# Side-chain changes in a minibinder against LPS-assembly lipoprotein

The target is the LPS-assembly lipoprotein of an Alphaproteobacteria bacterium.

Target sequence: MSVRRAIVDTTRRGLVLAALTALPACGLRPLYGGGEGVSPAGAPSGGVRGDLAAIKIATIAERGGQVLRNALLDHLTPEGEPRQPLYNLVVTRAESEQSPLRRLDEVAMLQILRVSATWSLRDPTGATLTAGVSRAVARFDLTRSQPATEAARENARERAARDLAEDIRVKLALYFRQRRGL

Starting binder sequence: QVEVYEEQLKALQDLMIALRKAAEAAEEGEEEEDNPFGGYSKEELAEIREVIKDPYEQTVEGWIEAMENQ

Co-folded model of the target and the binder:
């Protein structure tokens, strides 16, 4: 027991495990299992993909939170939210905008949108199973047109949200893989 | 509205407690079971501590604002 934990800890901190995690564990599994001829008592495809599909994503405050929640739905449960979730994911976010002053005198101002999130995965009793943080950056231009600027800002939020959702998905997938001993 | 912020704040507070305990265990060279941060290095824990500040602060601000608008 402790030996496996120690090995995993060392490997996670090490090093080139980041490179090894580039291994595409989730190959090209056909999308939709549930085919006929299978009246399975259990889910048609278990494994890590099934674990992710069993996550219910809690509401995230504010408009930017809704954008992030939508991205998480697309990345974690693309086939729809689970009817009987095995896990709750609670996500909290922050965003800020930064203008690099040295860039521009008169040209369209470059804006950097920075978004950070904390996330915790909980079992049905409310106990936290794993947690972490994620960050993303997206750029957009300020223009003379206010409607165009607001559209660009919203597009940046969507881009940052997709990046955050993917990072969270990868980290949750790693957790579930380790939990399964894979 | 207010309920969403309160749920998020409670989750953040739980994480901050777990983070402190994991950091103390890492300092003593111990492994802490049943801690969501138990597998993180000291450097990873420090990064998480820095990142979590912004979501916490903005959630508190949002919570206060939501209560004032009720």
């Amino acid at each position: 027991m402790s030996v496996r934990r120690a090995i995993v800890d060392t490997t996670r901190r090490g090093l080139v495990l980041a490179a090894l995690t580039a291994l595409p564990a989730c190959g090209l599994r056909p999308l939709y299992g549930g085919g006929e001829g299978v009246s399975p008592a259990g889910a048609p495809s278990g494994g890590v993909r099934g674990d992710l599909a069993a996550i219910k994503i809690a509401t995230i405050a504010e408009r930017g939170g809704q954008v992030l929640r939508n991205a998480l739905l697309d990345h974690l449960t693309p086939e729809g939210e689970p009817r009987q979730p095995l896990y709750n994911l609670v996500v909290t976010r922050a965003e800020s905008e930064q203008s690099p002053l040295r860039r521009l005198d008169e040209v369209a101002m470059l804006q950097i949108l920075r978004v950070s999130a904390t996330w915790s995965l909980r079992d049905p009793t409310g106990a936290t199973l794993t947690a972490g943080v994620s960050r993303a950056v997206a750029r957009f231009d300020l223009t003379r047109s206010q409607p165009a600027t607001e559209a660009a800002r919203e597009n940046a939020r969507e881009r940052a949200a997709r990046d955050l959702a993917e990072d969270i998905r990868v980290k949750l997938a790693l957790y579930f893989r380790q939990r399964r001993g894979l | 509205q207010v309920e969403v912020y309160e749920e998020q704040l409670k989750a953040l507070q739980d994480l901050m407690i777990a983070l402190r305990k994991a950091a103390e265990a890492a300092e003593e060279g111990e492994e802490e079971e049943d801690n969501p941060f138990g597998g993180y290095s000291k450097e990873e824990l420090a990064e998480i501590r820095e990142v979590i500040k912004d979501p916490y602060e903005q959630t508190v601000e949002g919570w206060i604002e939501a209560m004032e608008n009720q």

All structures and binding outcomes described here are computed predictions, and none comes from a measurement.

(1) Binder Lys42 changes to Leu and Pro55 to Asn, both in helix 2. The predicted effect is strongly negative, so the starting binder remains the reference, the best design so far and the basis for the next. Pro55 originally rests against target Thr92, Arg93, Ala94 and Thr118, while Lys42 has no lasting contact. The new design cannot be placed reliably on the target, and this pair alone does not show which change is responsible.

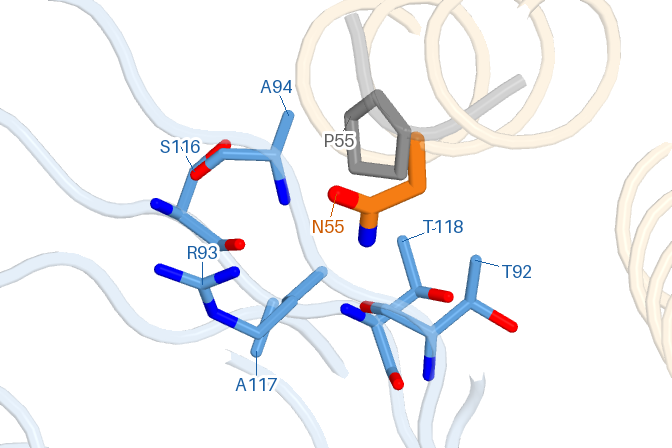
Pro55 to Asn, overlaid on the earlier pose near target Thr92, Arg93, Ala94 and Thr118, with the old side chain gray, the new one orange and target residues blue. Throughout, dashed lines are the polar contacts of just the one model drawn; the text follows the consensus of the predictions, so the two can differ.

(2) Gly38 to Ser, in the binder's loop, accompanies Pro55 to Asn. The predicted effect is positive, and this design becomes the reference. Asn55 stays against target Thr92 and Arg93 and adds hydrogen bonds to Ser116 and to the side chain and backbone of Thr118. An amide plausibly suits these hydroxyl-bearing strand residues, to which proline cannot donate a hydrogen bond. Ser38 makes no persistent contact. Since design 1 also carries Asn55, either Leu42 is harmful, Ser38 helps indirectly, or both.

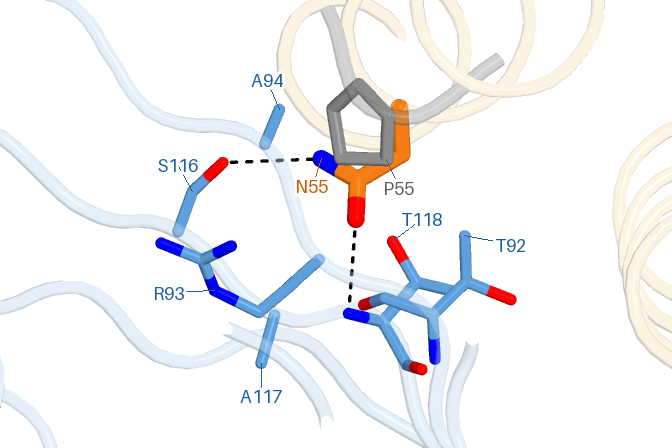
Pro55 to Asn beside target Thr92, Arg93, Ser116 and Thr118.

(3) Changing binder Tyr5 to Met, Leu12 to Lys and Glu31 to Asp has a strongly negative predicted effect. In the reference, Tyr5 of helix 1 hydrogen-bonds to target Glu62, Leu12 covers target Thr92 and Thr118, and loop residue Glu31 forms a salt bridge with target Arg5. No dependable binding mode emerges. Losing the tyrosine hydroxyl, burying a charge or shortening the acid could each contribute.

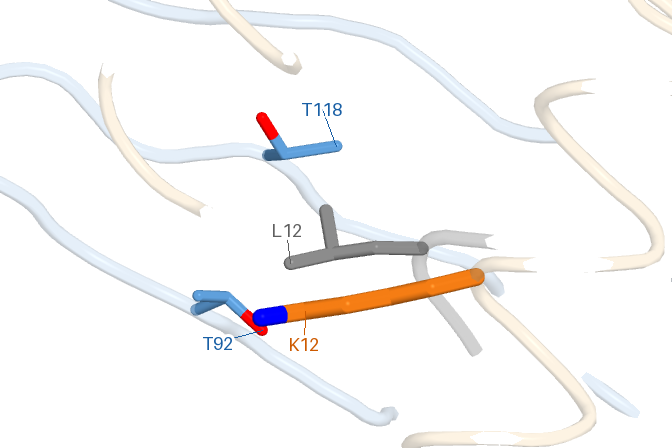
Leu12 to Lys, overlaid on the earlier pose near target Thr92 and Thr118.

(4) The binder takes Gln8 to Trp, Glu47 to Trp and Ile48 to Met. The predicted effect is negative by a wide margin, leaving its placement uncertain. Previously, Gln8 hydrogen-bonds to the backbone of target Ala61, while in helix 2 Ile48 meets target Val133 and Glu47 grazes target Arg135. The bulky indole rings may fit poorly, although no change is isolated.

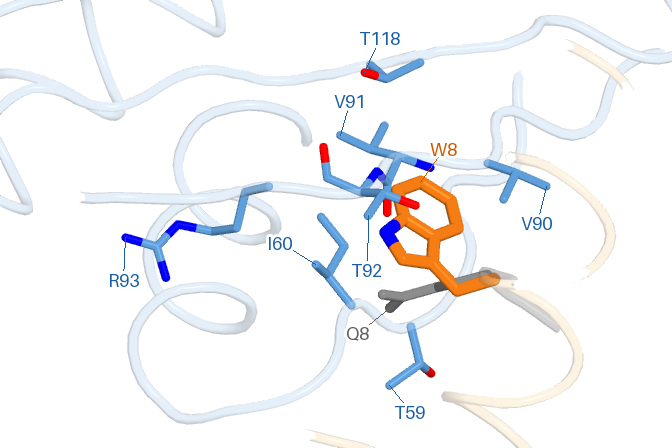
Gln8 to Trp, overlaid on the earlier pose near target Ile60, Val91 and Thr92.

(5) Glu7 to Leu in binder helix 1 and Glu44 to His in helix 2 together give a large negative predicted effect. Glu7 only brushes target Ala58 in the reference, and Glu44 has no regular partner. These contacts do not explain why the model no longer finds a convincing complex.

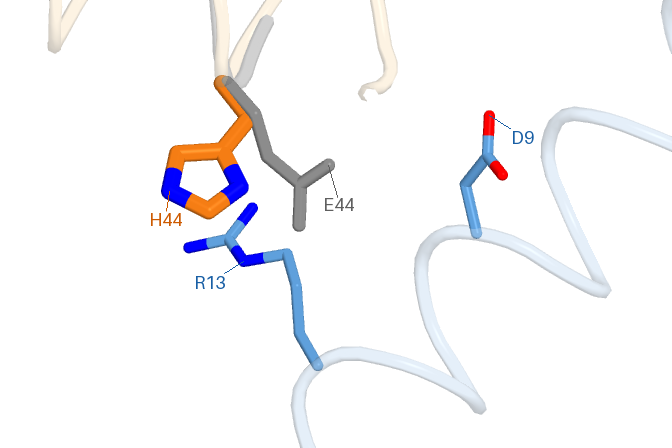
Glu44 to His, overlaid on the earlier pose with target Asp9 and Arg13.

(6) For Glu47 to Arg and Ile48 to Pro, neighbors in binder helix 2, the predicted effect is strongly negative. No reliable pose remains. Arg47 would bring a positive charge close to target Arg135, and Pro48 would replace the side chain lying on target Val133 while probably distorting the helix. Either could account for the result.

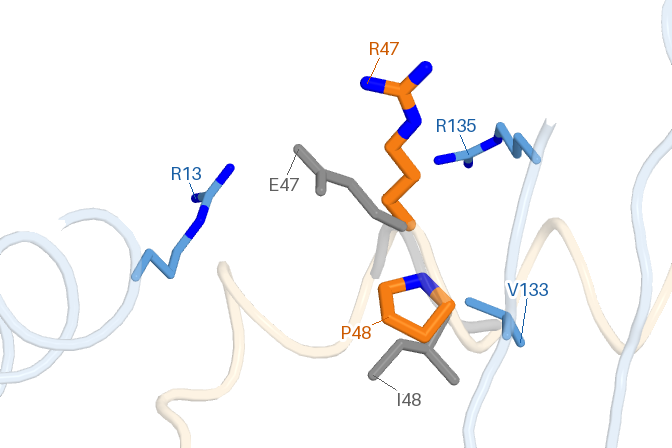
Glu47 to Arg and Ile48 to Pro, overlaid on the earlier pose with target Arg13, Val133 and Arg135.

(7) In the binder's loop, Phe37 changes to Thr and Ser41 to Arg. A large negative effect is predicted. Phe37 lies against target Ala131 in the reference, whereas neither new residue holds a contact. The binder shifts, separating its Leu15 from target Ser120 and its Asn55 from target Arg93. The aromatic ring may help seat the loop, but its loss cannot be separated from the added charge.

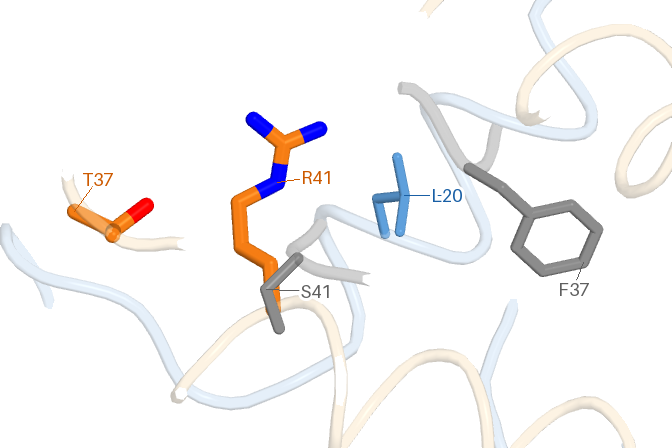
Phe37 to Thr and Ser41 to Arg with target Leu20, the old binder overlaid on the new pose.

(8) Binder Phe37 to Leu is paired with Asn55 to His, and the predicted effect is strongly negative. The model cannot settle on a binding mode. Leucine offers target Ala131 a smaller hydrophobic surface, and histidine's ring may not reproduce the hydrogen bonds that Asn55 makes with target Ser116 and Thr118.

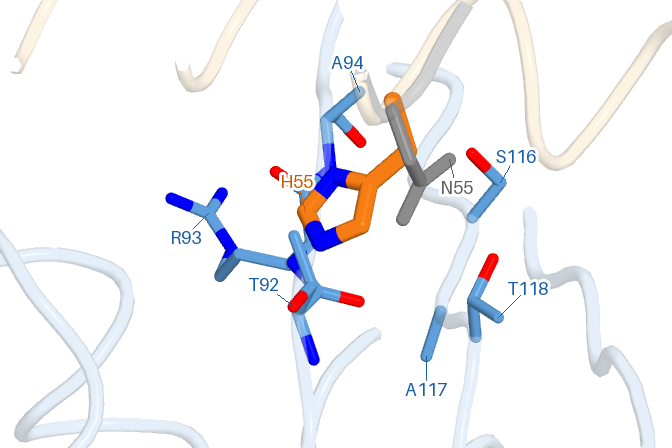
Asn55 to His, overlaid on the earlier pose near target Thr92, Ser116 and Thr118.

(9) With binder Tyr5 to Val and Asn55 to Gln, the predicted effect is negative and large. The resulting pose is too uncertain to interpret. Valine cannot supply tyrosine's hydrogen bond to target Glu62. Glutamine keeps the amide but extends it by one carbon, possibly too far for target Ser116 and Thr118.

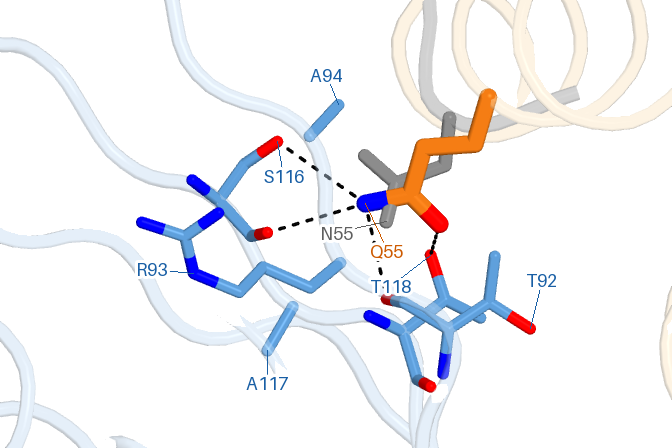
Asn55 to Gln with target Thr92, Arg93, Ser116 and Thr118.

(10) Binder Tyr5 to His and Val51 to Asn produce a strongly negative predicted effect, with no well-defined complex. Histidine is shorter than the tyrosine that lies along target Ala61 and Glu62. Asn51 would present a polar group to the hydrophobic target Val133. Both helices may therefore lose packing.

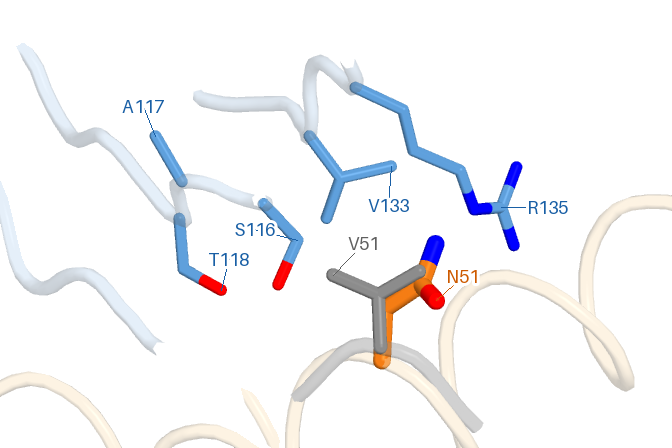
Val51 to Asn, overlaid on the earlier pose near target Thr118, Val133 and Arg135.

(11) This design combines Leu12 to His, Asp14 to Met and Glu44 to Arg. Its predicted effect is strongly negative, and the binder has no dependable position. Met14 cannot keep the salt bridge from helix 1 to target Arg122, and His12 puts a polar ring where leucine covers target Thr92 and Thr118. Binder Glu44 has no lasting contact to lose. The individual contributions are unresolved.

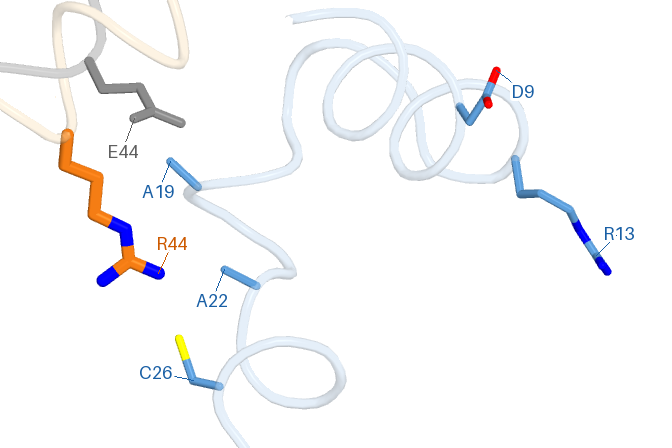
Glu44 to Arg with target Asp9, Arg13, Ala19, Ala22 and Cys26.

(12) Asp34 to Gly in the binder's loop and Glu68 to Ala near the end of helix 2 have a positive predicted effect. Both pass into the new reference. Neither position engages the target consistently, before or after, so contacts do not explain the gain. Reduced negative charge or a freer loop is a possible cause.

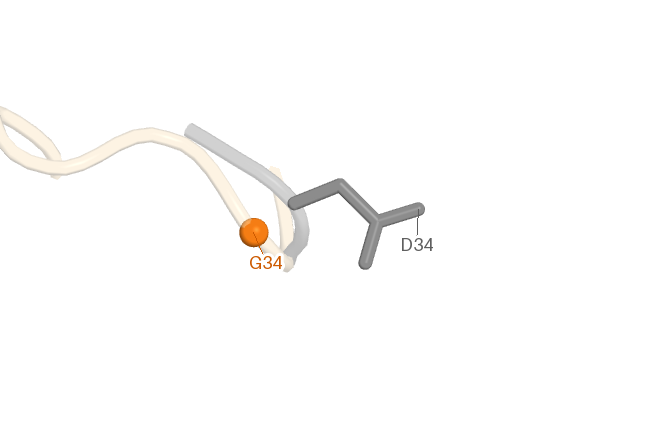
Asp34 to Gly, with no target residue near enough to be drawn.

(13) In binder helix 2, Ile52 changes to Thr and Thr59 to Tyr. The predicted effect is strongly negative. Thr52 still touches target Thr118, and Tyr59 turns a glancing contact with target Thr92 into packing, adding a hydrogen bond to the target's Arg93 backbone. Binder Gln8 and Tyr40 also gain bonds to the target backbone. However, binder Val4, Ala11 and Leu12 lose contact with target Ile60, Val90 and Thr118, respectively. The extra hydrogen bonds apparently do not repay the lost helix 1 packing.

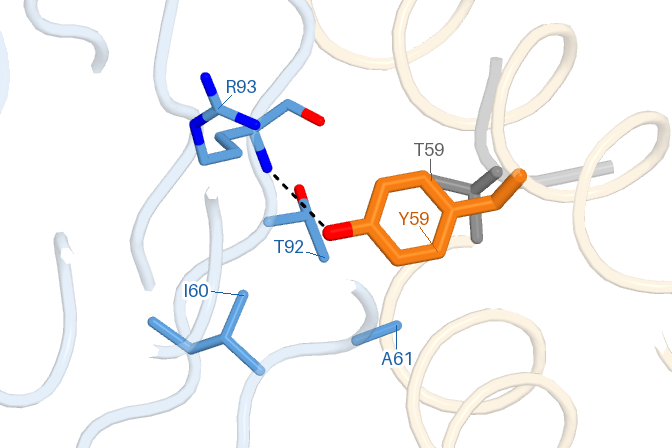
Thr59 to Tyr beside target Ile60, Ala61, Thr92 and Arg93.

(14) Binder Ala11 to Ser with Asn55 to Leu gives a large negative predicted effect. Ser11 stays on target Val90 and adds a hydrogen bond to target Arg122. Leu55 lies on the same strands as Asn55 but gives up its hydrogen bonds, which in this reference reach target Thr92, Ser116 and Thr118 and the backbones of Arg93 and Thr118. Binder Leu15 also leaves target Ala131, and binder Gln58 loses its bond to the backbone of target Glu95. Loss of the polar network is the likelier cause, though it is not isolated.

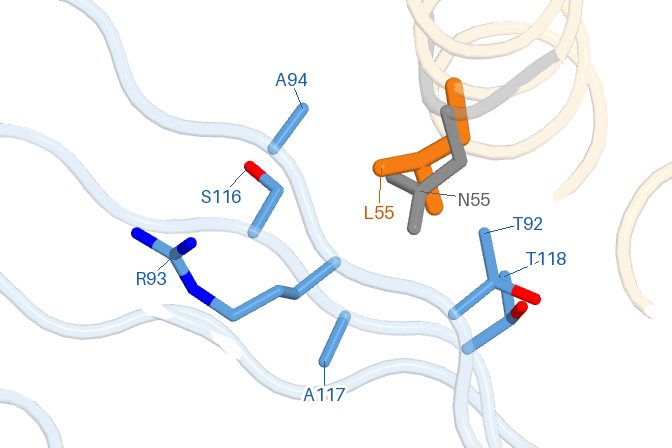
Asn55 to Leu near target Thr92, Arg93, Ser116 and Thr118, the old binder overlaid on the new pose.

(15) When binder Asp14 changes to Glu and Asp54 to Leu, the predicted effect is strongly negative. No trustworthy pose results. Glu14 keeps the charge that pairs with target Arg122, but its extra length may misplace it. Leu54 removes a charge at a helix 2 position that only skims target Ala94 and Ser116. The contacts do not identify which matters more.

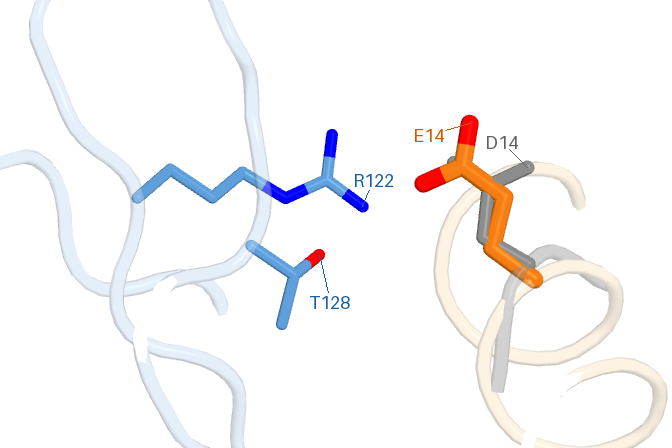
Asp14 to Glu, overlaid on the earlier pose near target Arg122 and Thr128.

(16) The binder receives Ala11 to Lys, Leu12 to His and Asp54 to Gly. The predicted effect is negative by a wide margin. The binder adopts a different pose, in which Lys11 pairs with target Asp123 and leans on target Leu129, while His12 and Gly54 hold no contact. Charged or polar groups of this size seem ill suited to the original site over target Val90, Thr92 and Thr118.

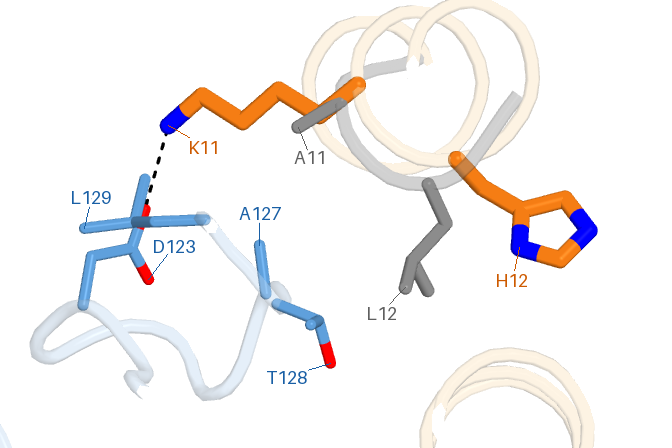
Ala11 to Lys and Leu12 to His near target Asp123, Thr128 and Leu129, the old binder overlaid on the new pose.

(17) Gln8 to Ala and Leu12 to Phe, one turn apart in binder helix 1, have a strongly negative predicted effect. The binder can no longer be placed with confidence. Alanine cannot make glutamine's hydrogen bond to the backbone of target Ala61. Phenylalanine remains hydrophobic but may be too bulky over target Thr92 and Thr118.

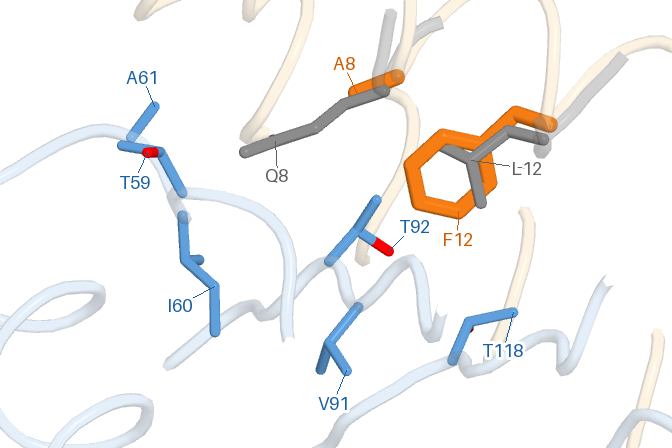
Gln8 to Ala and Leu12 to Phe, overlaid on the earlier pose near target Ala61, Thr92 and Thr118.

(18) Ala11 to Val and Ala18 to Leu in binder helix 1 join Val60 to Leu in helix 2. The predicted effect is positive, and all three are kept. Val11 retains the contact with target Val90 and also reaches Arg122. Leu18 meets target Thr128, where alanine has no stable contact, while binder position 60 remains without a partner. Modestly larger aliphatic side chains plausibly extend the packing of helix 1, although no single change can be credited.

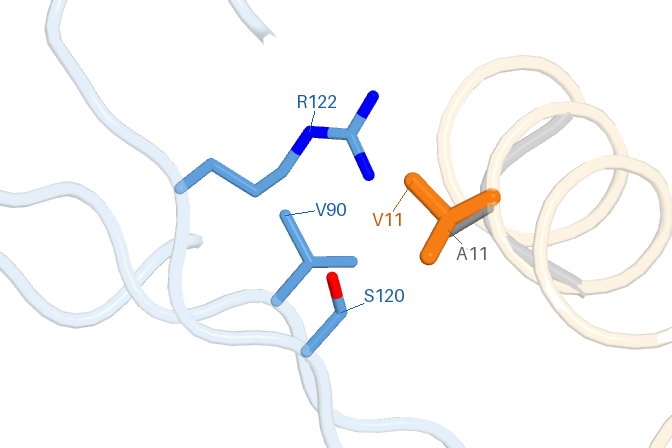
Ala11 to Val near target Val90, Ser120 and Arg122, the old binder overlaid on the new pose.

Design 18 is the best overall. It carries Ala11 to Val, Ala18 to Leu, Asp34 to Gly, Gly38 to Ser, Pro55 to Asn, Val60 to Leu and Glu68 to Ala. Their combined predicted effect relative to the start is strongly positive, and the interface is modelled with confidence.

Final binder sequence: QVEVYEEQLKVLQDLMILLRKAAEAAEEGEEEEGNPFSGYSKEELAEIREVIKDNYEQTLEGWIEAMANQ

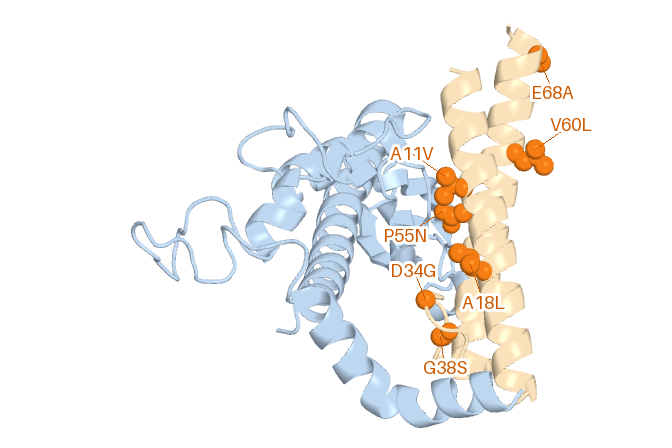
The whole final complex, with the target pale blue, the binder pale orange and side chains that differ from the start as orange spheres.

The predictions favor a binder that lays two helices across the target's strands and adjoining loops. On helix 1, they favor aliphatic side chains of moderate size: Val4 against target residues 59 to 61, Val11 on target Val90, Leu12 over target Thr92 and Thr118, Leu15 on target Ser120 and Ala131, and Leu18 on target Thr128. Polar contacts accompany this packing, with binder Tyr5, Gln8 and Asp14 engaging target Glu62, the Ala61 backbone and Arg122, respectively.

On helix 2, the favored design has hydrophobic Ile48, Val51 and Ile52 around target Val133, and Gln58 bonded to the backbone of target Glu95. A short amide at binder position 55 matches target Thr92, Ser116 and Thr118, and designs with His, Gln or Leu there all fare much worse. In the binder's loop, Pro36 rests on target Thr130 and Ala131.

The predictions disfavor designs with polar or aromatic replacements for binder Leu12, proline or polar residues in the hydrophobic cluster of helix 2, or replacements for binder Tyr5, Gln8, Asp14 or Phe37. They also disfavor new hydrogen bonds or salt bridges that come at the cost of helix 1 packing. Because every design combines changes, these preferences for individual positions remain inferences.